# Designing a minibinder against an Oscillatoriales ASCH domain-containing protein

Target, the ASCH domain-containing protein from Oscillatoriales: MPNVLLLSIRPKYANQLFKGTKKIELRRVRPRLVPGDIVVVYVSAPDKVLSGFFEVEDVIQDRPDILWYKVKDNAGIEKKDFNEYYEEAAVGYGICLKLIEHFEPPVTLQDLRAKWANFRPPQSYHYLTTSQFEHLKSIVQNKMEIMSEPYIN

Starting binder: SNLELERKDRAQIAALRKKIRRLKRRLERLIRRRRAGGASAELERQIRSVARQYRNAKTLLRLYILSLRYARRTRKMQEREARGRRGRRR

Co-folded model of the target and the binder:
């Protein structure tokens, strides 16, 4: 029932998410997310990196004209682009996100594929199984521990 | 099982808390050596290395705390389903 979403996002919008100037991700289809669920961010080309984790705080649903006034300060989108995104939509969705962790350095696509050979970044997003999330955590831990002093007690 | 996942997460959290305490103490000792007139390129490299390890351990701790919360929510939902009281409440 609880979900982990792997979200692919372009570098511009990922930068806004990690800086906090964007806190709401917009969708045209209702995401299978509830408060407390996890969003893992993959930043698409040219970056090609797993950059961090967010927690879902809320999912807003409304008509686009009402949704705009709920999200305009936090969605990282201009009114023109918002209107184009929802041009033929009766309903819009806003995923409200809280930053949990920003990986520095990020986990590269090469790092991911070294341990998960058939890893494919989603075109937009997909949900991770429990097994996939466990595997992803181990990859992140391995990256962080390779950078560690081997004789630390 | 979900209990096994929780055990693994709790074990990782405990290990990371111990590692963080150790790294913090080591970082404090190195900083004291620098203040005591031991500044050198080697000491600065050591301080940067330990500080990075400390930061990385804290990052992993936050990841596993979130993971434990997720595993507990999953188990709780499965327990409700096993009792047959799941989403039939609507």
């Amino acid at each position: 029932m609880p979900n982990v979403l792997l979200l692919s996002i372009r570098p511009k919008y990922a930068n806004q998410l990690f800086k906090g100037t964007k806190k709401i991700e917009l969708r045209r289809v209702r995401p299978r997310l509830v408060p407390g669920d996890i969003v893992v961010v993959y930043v698409s080309a040219p970056d090609k990196v797993l950059s961090g984790f967010f927690e879902v705080e809320d999912v807003i649903q409304d008509r686009p004209d009402i949704l705009w006034y709920k999200v305009k300060d936090n969605a990282g989108i201009e009114k023109k682009d918002f209107n184009e995104y929802y041009e033929e939509a009766a309903v819009g969705y806003g995923i409200c996100l809280k930053l949990i962790e920003h990986f520095e350095p990020p986990v590269t696509l090469q790092d991911l594929r070294a341990k998960w050979a058939n890893f494919r970044p989603p075109q937009s997003y997909h949900y991770l199984t429990t097994s996939q999330f466990e595997h992803l955590k181990s990859i992140v831990q391995n990256k962080m521990e390779i950078m560690s002093e081997p004789y630390i007690n | 099982s979900n209990l096994e996942l929780e055990r693994k997460d709790r074990a990782q959290i405990a290990a990371l808390r111990k590692k963080i305490r150790r790294l913090k103490r080591r970082l404090e000792r190195l900083i004291r050596r620098r203040r005591a007139g031991g500044a050198s390129a080697e000491l600065e490299r050591q301080i940067r290395s330990v500080a990075r390890q400390y930061r990385n351990a804290k990052t992993l701790l936050r990841l596993y705390i979130l993971s434990l919360r997720y595993a507990r929510r999953t188990r709780k939902m499965q327990e409700r389903e096993a009792r047959g009281r799941r989403g039939r409440r609507r």

All structures and binding outcomes here come from computation, not experiment.

## Round 1: R22K

Relative to the starting design, R22K made an equivalent predicted binder. Neither arginine nor lysine at this first-helix position touched the target consistently. The starting design remained the parent, meaning the best design so far and the basis for the next round.

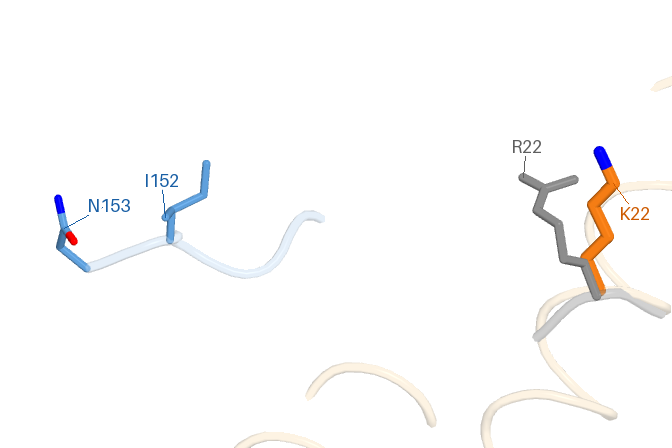
R22K near target I152 and N153, with the old side chain gray, the new one orange and target residues blue. Only one of the repeated predictions is pictured each time, with dashes for its possible hydrogen bonds; the text follows the consensus of the predictions, so the two can differ.

## Round 2: D9A

The D9A mutant looked like a large step backward in predicted binding and was dropped. Binder D9 had formed a salt bridge with target K137 while sitting near the like-charged E134. Alanine made no steady contact, and binder Q12 and Y70 also lost contacts. The salt bridge was probably worth more than the repulsion cost.

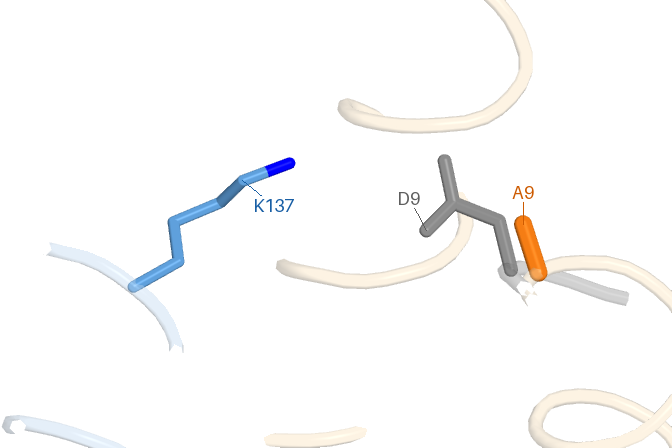
D9A beside target K137.

## Round 3: T59V+Y64N

In the T59V+Y64N variant, the modelled hold on the target was weaker, so the parent stayed. In the second helix, valine preserved T59's packing against target E101 and F103 but lacked the hydroxyl that hydrogen-bonded to E101. Y64 had rested on target K137 and Q141, hydrogen-bonding to the latter, whereas asparagine only grazed Q141. Either change could have been responsible.

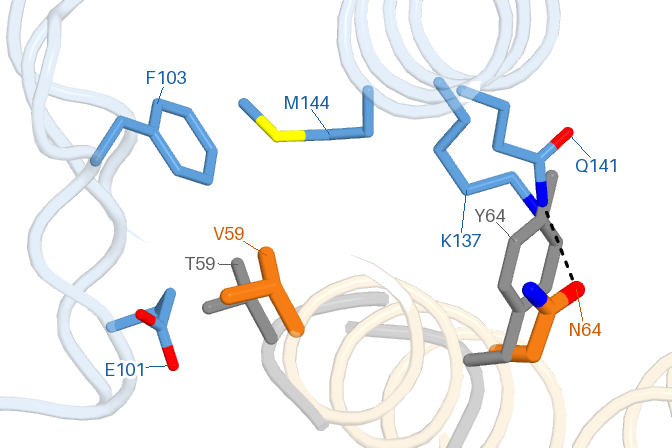
T59V+Y64N with target E101, F103, K137, Q141 and M144.

## Round 4: A71H

A71H was predicted to bind more tightly than the parent. Alanine at this second-helix position had made no lasting contact, but the longer, polar histidine hydrogen-bonded to target E134. Binder S67 also gained packing against target F133. Reaching a nearby carboxylate with a hydrogen-bond donor plausibly explained the gain, and this variant became the parent.

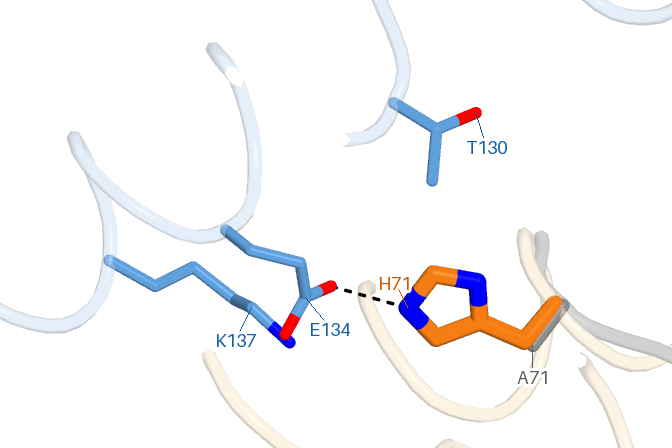
A71H with target T130, E134 and K137.

## Round 5: L60P+R62L

The set L60P+R62L matched the parent in predicted binding and was not kept. Proline retained L60's contact with target M144 but lost Q141. Leucine traded R62's salt bridge with target E101 for packing against F53, L99 and E101. Proline usually strains a helix, so a loss and a gain may have cancelled.

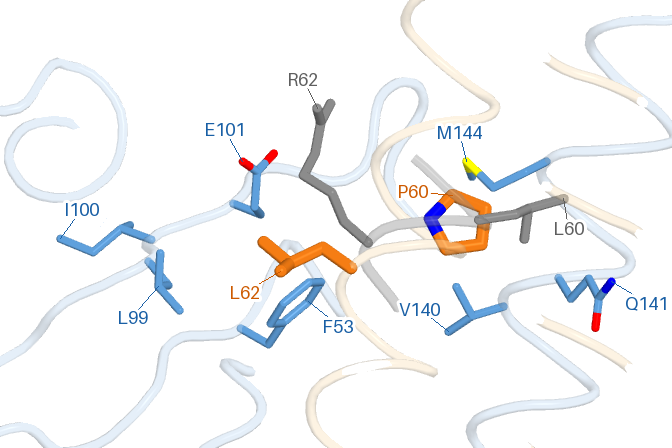
L60P+R62L with target F53, L99, E101, Q141 and M144.

## Round 6: R62Q+L66M

Compared with the parent, R62Q+L66M made a better predicted binder. Glutamine gave up the salt bridge to target E101 and packed against F53 and E101. One helical turn along, methionine kept L66's contacts with target I38 and F53 while exchanging I100 for E55. Uncharged, flexible side chains may have fitted this largely hydrophobic strand surface better, though this round could not divide the credit. Both were carried forward with H71.

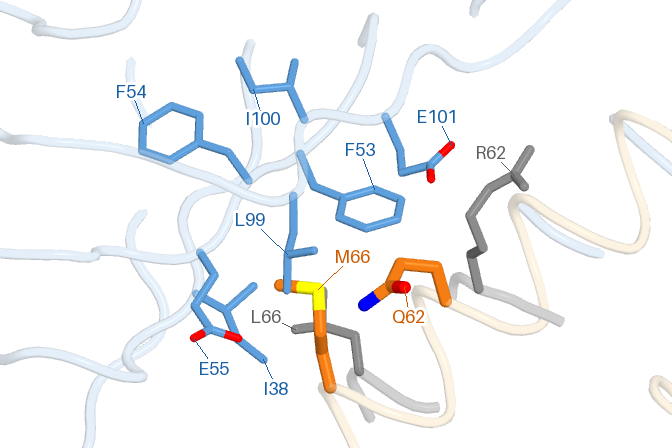
R62Q+L66M with target I38, F53, E55, I100 and E101.

## Round 7: T74S

T74S looked like a wash in the predictions, and the parent stayed. Threonine and serine both merely brushed M1 and P2 at the target's N-terminus, so the missing methyl group probably had little to contribute.

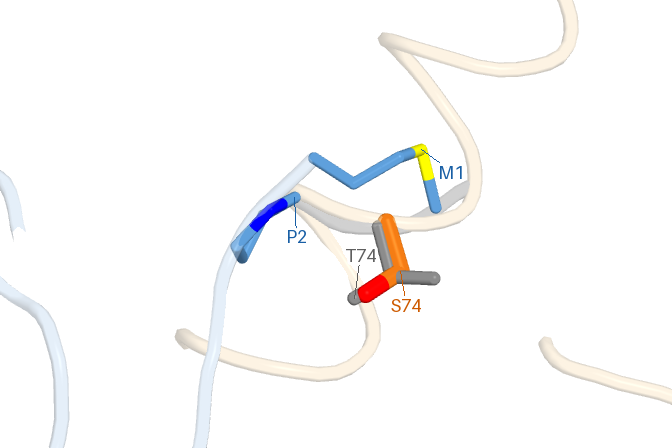
T74S beside target M1 and P2.

## Round 8: K19R+M77L

With K19R+M77L, the computed hold on the target was essentially unchanged, and neither substitution was kept. Binder K19 had formed a salt bridge with target E149 that arginine did not maintain. Leucine covered target M1 and P2 as M77 had. That salt bridge appeared dispensable, at least in this combination.

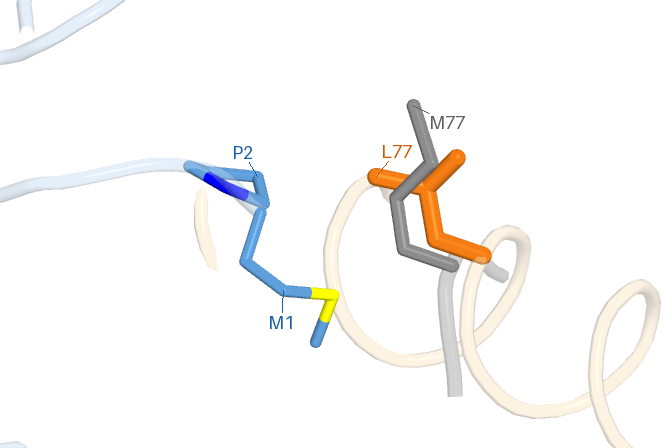
M77L beside target M1 and P2.

## Round 9: N56V+H71Y

N56V+H71Y was predicted to bind more loosely than the parent and was discarded. Binder N56 had hydrogen-bonded to target S148 and the E104 backbone, while valine could only pack against M144 and S148. Tyrosine preserved H71's hydrogen bond to target E134 and added packing on T130, F133 and E134. The lost asparagine bonds offered one explanation, but tyrosine's bulk could not be excluded.

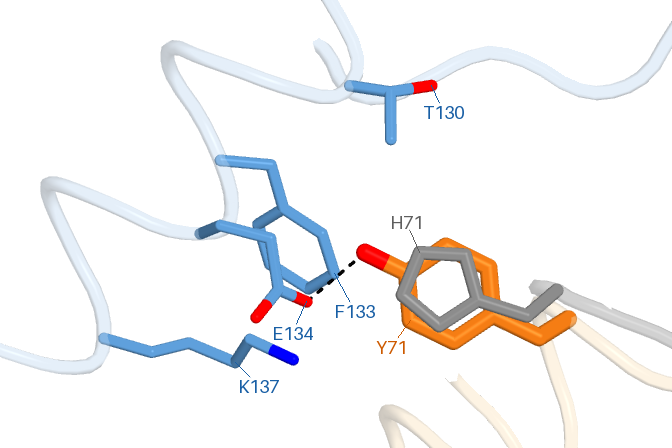
H71Y with target T130, F133, E134 and K137.

## Round 10: L5V

L5V stood level with the parent in predicted binding and was not adopted. Near the start of the first helix, both leucine and valine leaned on target E134, suggesting that a smaller hydrophobic side chain sufficed.

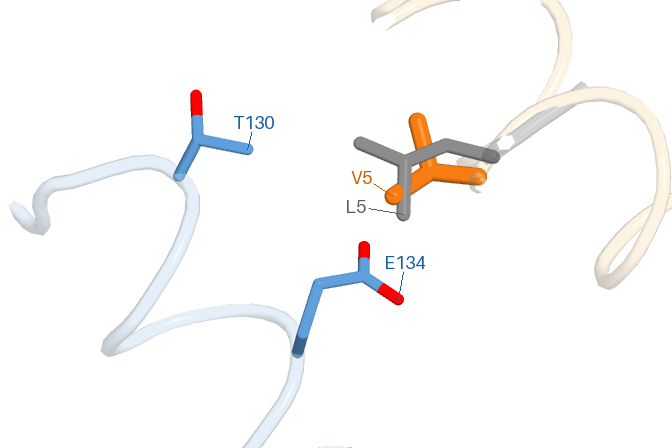
L5V with target T130 and E134.

## Round 11: L63Y+R69K

Relative to the parent, L63Y+R69K made a far poorer predicted binder and was rejected. Binder L63 had nestled among target F53, F133 and K137. Tyrosine kept F53 but otherwise shifted to F103 and V140. Lysine hardly reached target E55, with which R69 had formed a salt bridge. Binder N56, Q62 and M66 also changed partners or lost contacts. A crowded hydrophobic site, the missing salt bridge or both could have caused the drop.

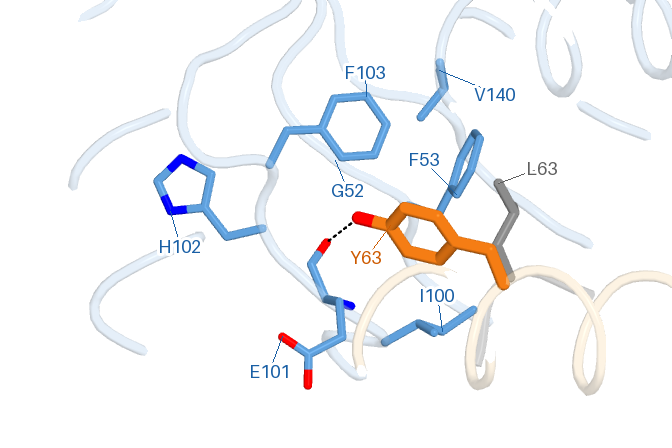
L63Y with target F53, F103 and V140.

## Round 12: Y64F

The Y64F mutant looked no better or worse in modelled binding, so the parent stayed. Phenylalanine preserved the packing against target K137 and Q141 but could not hydrogen-bond to Q141. The tyrosine hydroxyl apparently added little.

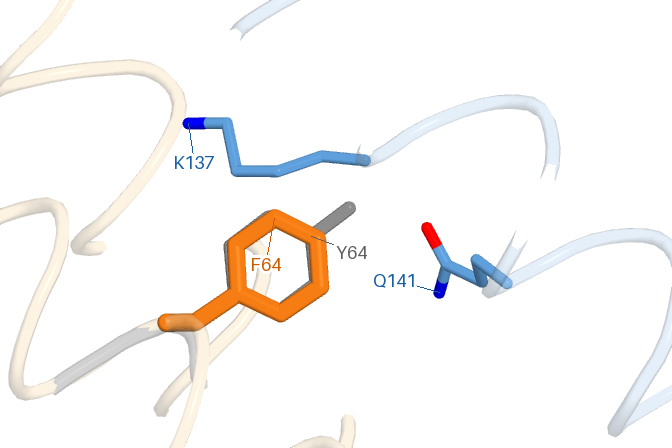
Y64F with target K137 and Q141.

## Round 13: T59F+Q62M

In the T59F+Q62M variant, the predicted hold on the target was much weaker, and the pair was dropped. Phenylalanine packed against target E101, F103, V140 and M144 but lost T59's hydrogen bond to E101 and its contact with F53. Methionine also left F53, only skimming I100 and E101. Binder N56 lost its bond to the target E104 backbone. Extra hydrophobic bulk seemed a poor replacement for the earlier fit, though neither change was tested alone.

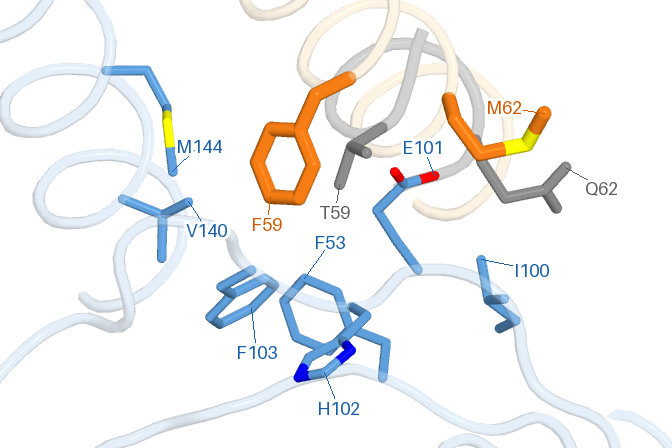
T59F+Q62M with target F53, I100, E101, F103, V140 and M144.

## Round 14: L5F+R55K

L5F+R55K was probably indistinguishable from the parent in predicted affinity and was not retained. Phenylalanine added target T130 to L5's contact with E134, and lysine formed a salt bridge with target E104 where R55 had no steady partner. Meanwhile, binder Y70 lost target I38 and binder M77 lost target P2. New contacts did not guarantee a net gain.

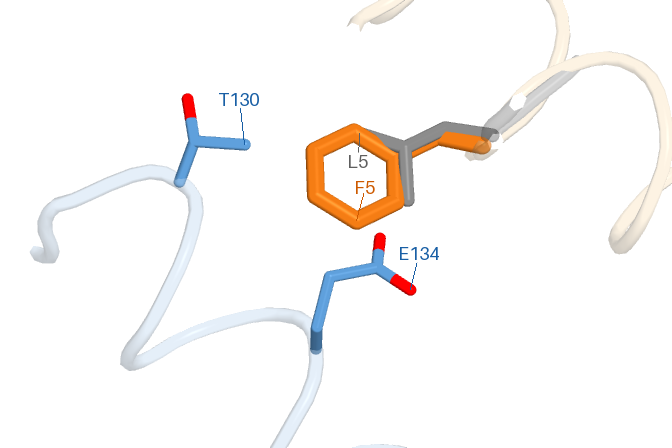
L5F with target T130 and E134.

## Round 15: L63R+S67E

The set L63R+S67E fell far below the parent in predicted binding and was abandoned. Binder L63 had packed against target F53, F133 and K137, while S67 touched F133 and hydrogen-bonded to K137. The variant could not be placed reliably on the target, so its contacts were unknown. Introducing long, charged side chains beside those aromatic rings was plausibly costly.

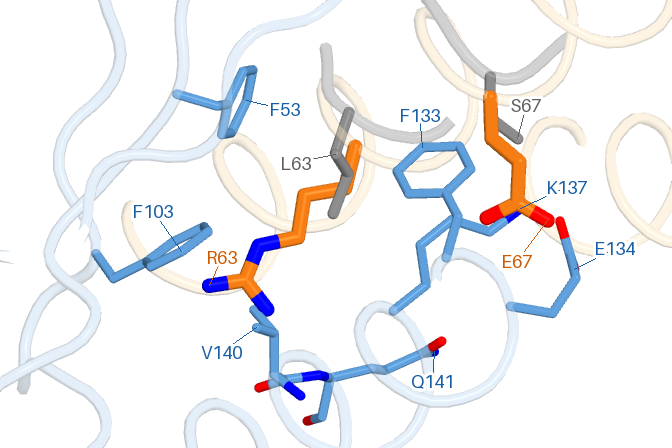
L63R+S67E laid onto the parent's pose, with target F53, F133 and K137.

## Round 16: Y70N

Against the parent, Y70N made a comparable predicted binder and was not kept. Binder Y70 had spread across target P2, N3, V4, I38 and F133 and hydrogen-bonded to T130. Asparagine retained only I38. The contacts did not explain why so much could be lost so cheaply.

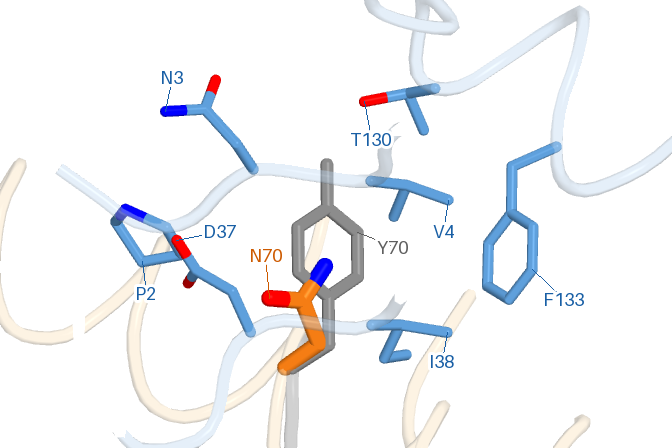
Y70N with target P2, N3, V4, I38, T130 and F133.

## Round 17: Y64S

Y64S looked like an even trade in the predictions, leaving the parent in place. Serine gave up the ring's packing on target K137 and scarcely met Q141, and binder Q12 lost its hydrogen bond to Q141. Even the ring therefore seemed optional. This cast suspicion on T59V in round 3, although asparagine at position 64 was never tested alone.

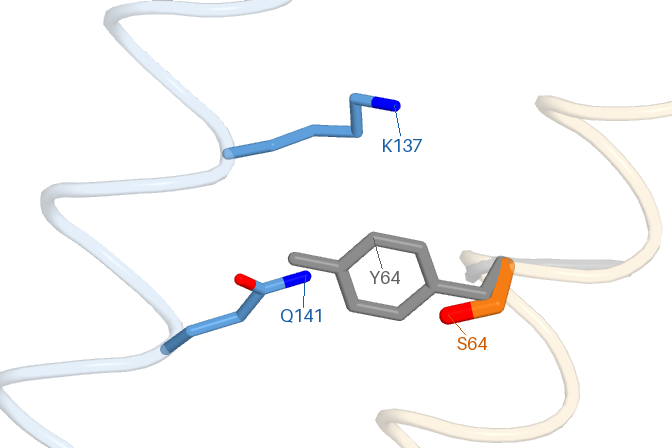
Y64S with target K137 and Q141.

## Round 18: Q62R+T74S

With Q62R+T74S, the modelled hold on the target weakened, and the parent stood. Arginine restored the salt bridge to target E101 but lost glutamine's packing on F53, while serine rested against target P2. Because T74S alone had been neutral on this parent, Q62R was the likely cause. Covering F53 may have mattered more than pairing charges with E101.

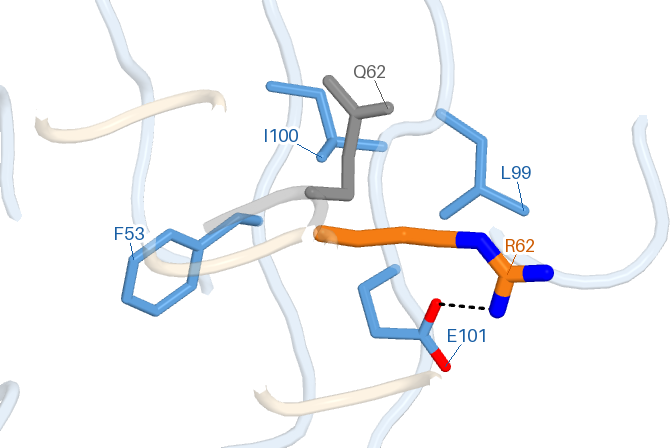
Q62R with target F53, L99, I100 and E101.

## The final design

The best design carried R62Q+L66M+A71H. It was predicted to bind far better than the starting design, with a confidently modelled interface.

Final binder: SNLELERKDRAQIAALRKKIRRLKRRLERLIRRRRAGGASAELERQIRSVARQYRNAKTLLQLYIMSLRYHRRTRKMQEREARGRRGRRR

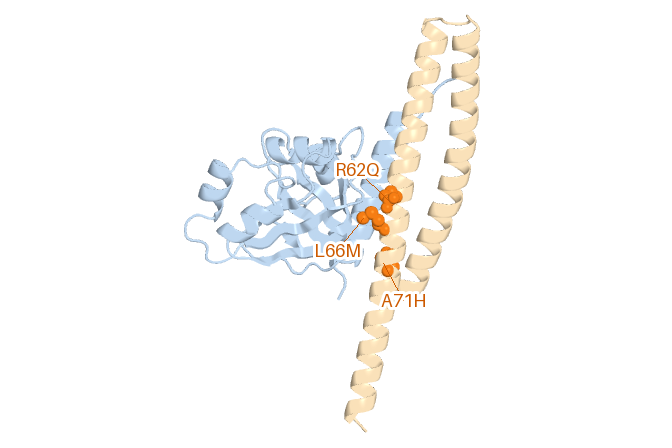
The final complex, with the target pale blue, the binder pale orange and side chains that differ from the start as orange spheres.

## What this target wants from a binder

The predictions favored a second helix laid across the hydrophobic surface around target I38, F53, F103 and F133. There, the best design used leucine at binder position 63, methionine at 66 and uncharged glutamine at 62, all touching F53. Around them, the predictions favored polar partners, most clearly aspartate at 9 for target K137 and histidine at 71 for target E134.

Evidence from paired substitutions was less direct, but it supported keeping binder N56 for target S148 and the E104 backbone, T59 for E101, S67 for K137 and R69 for E55. Binder positions 5, 22, 64, 70 and 74 tolerated the single substitutions tried, even where contacts disappeared.

The computed outcomes argued against removing the binder's D9 carboxylate or returning arginine to position 62. More tentatively, they discouraged aromatic bulk at 59 or 63 and charged side chains at 63 and 67.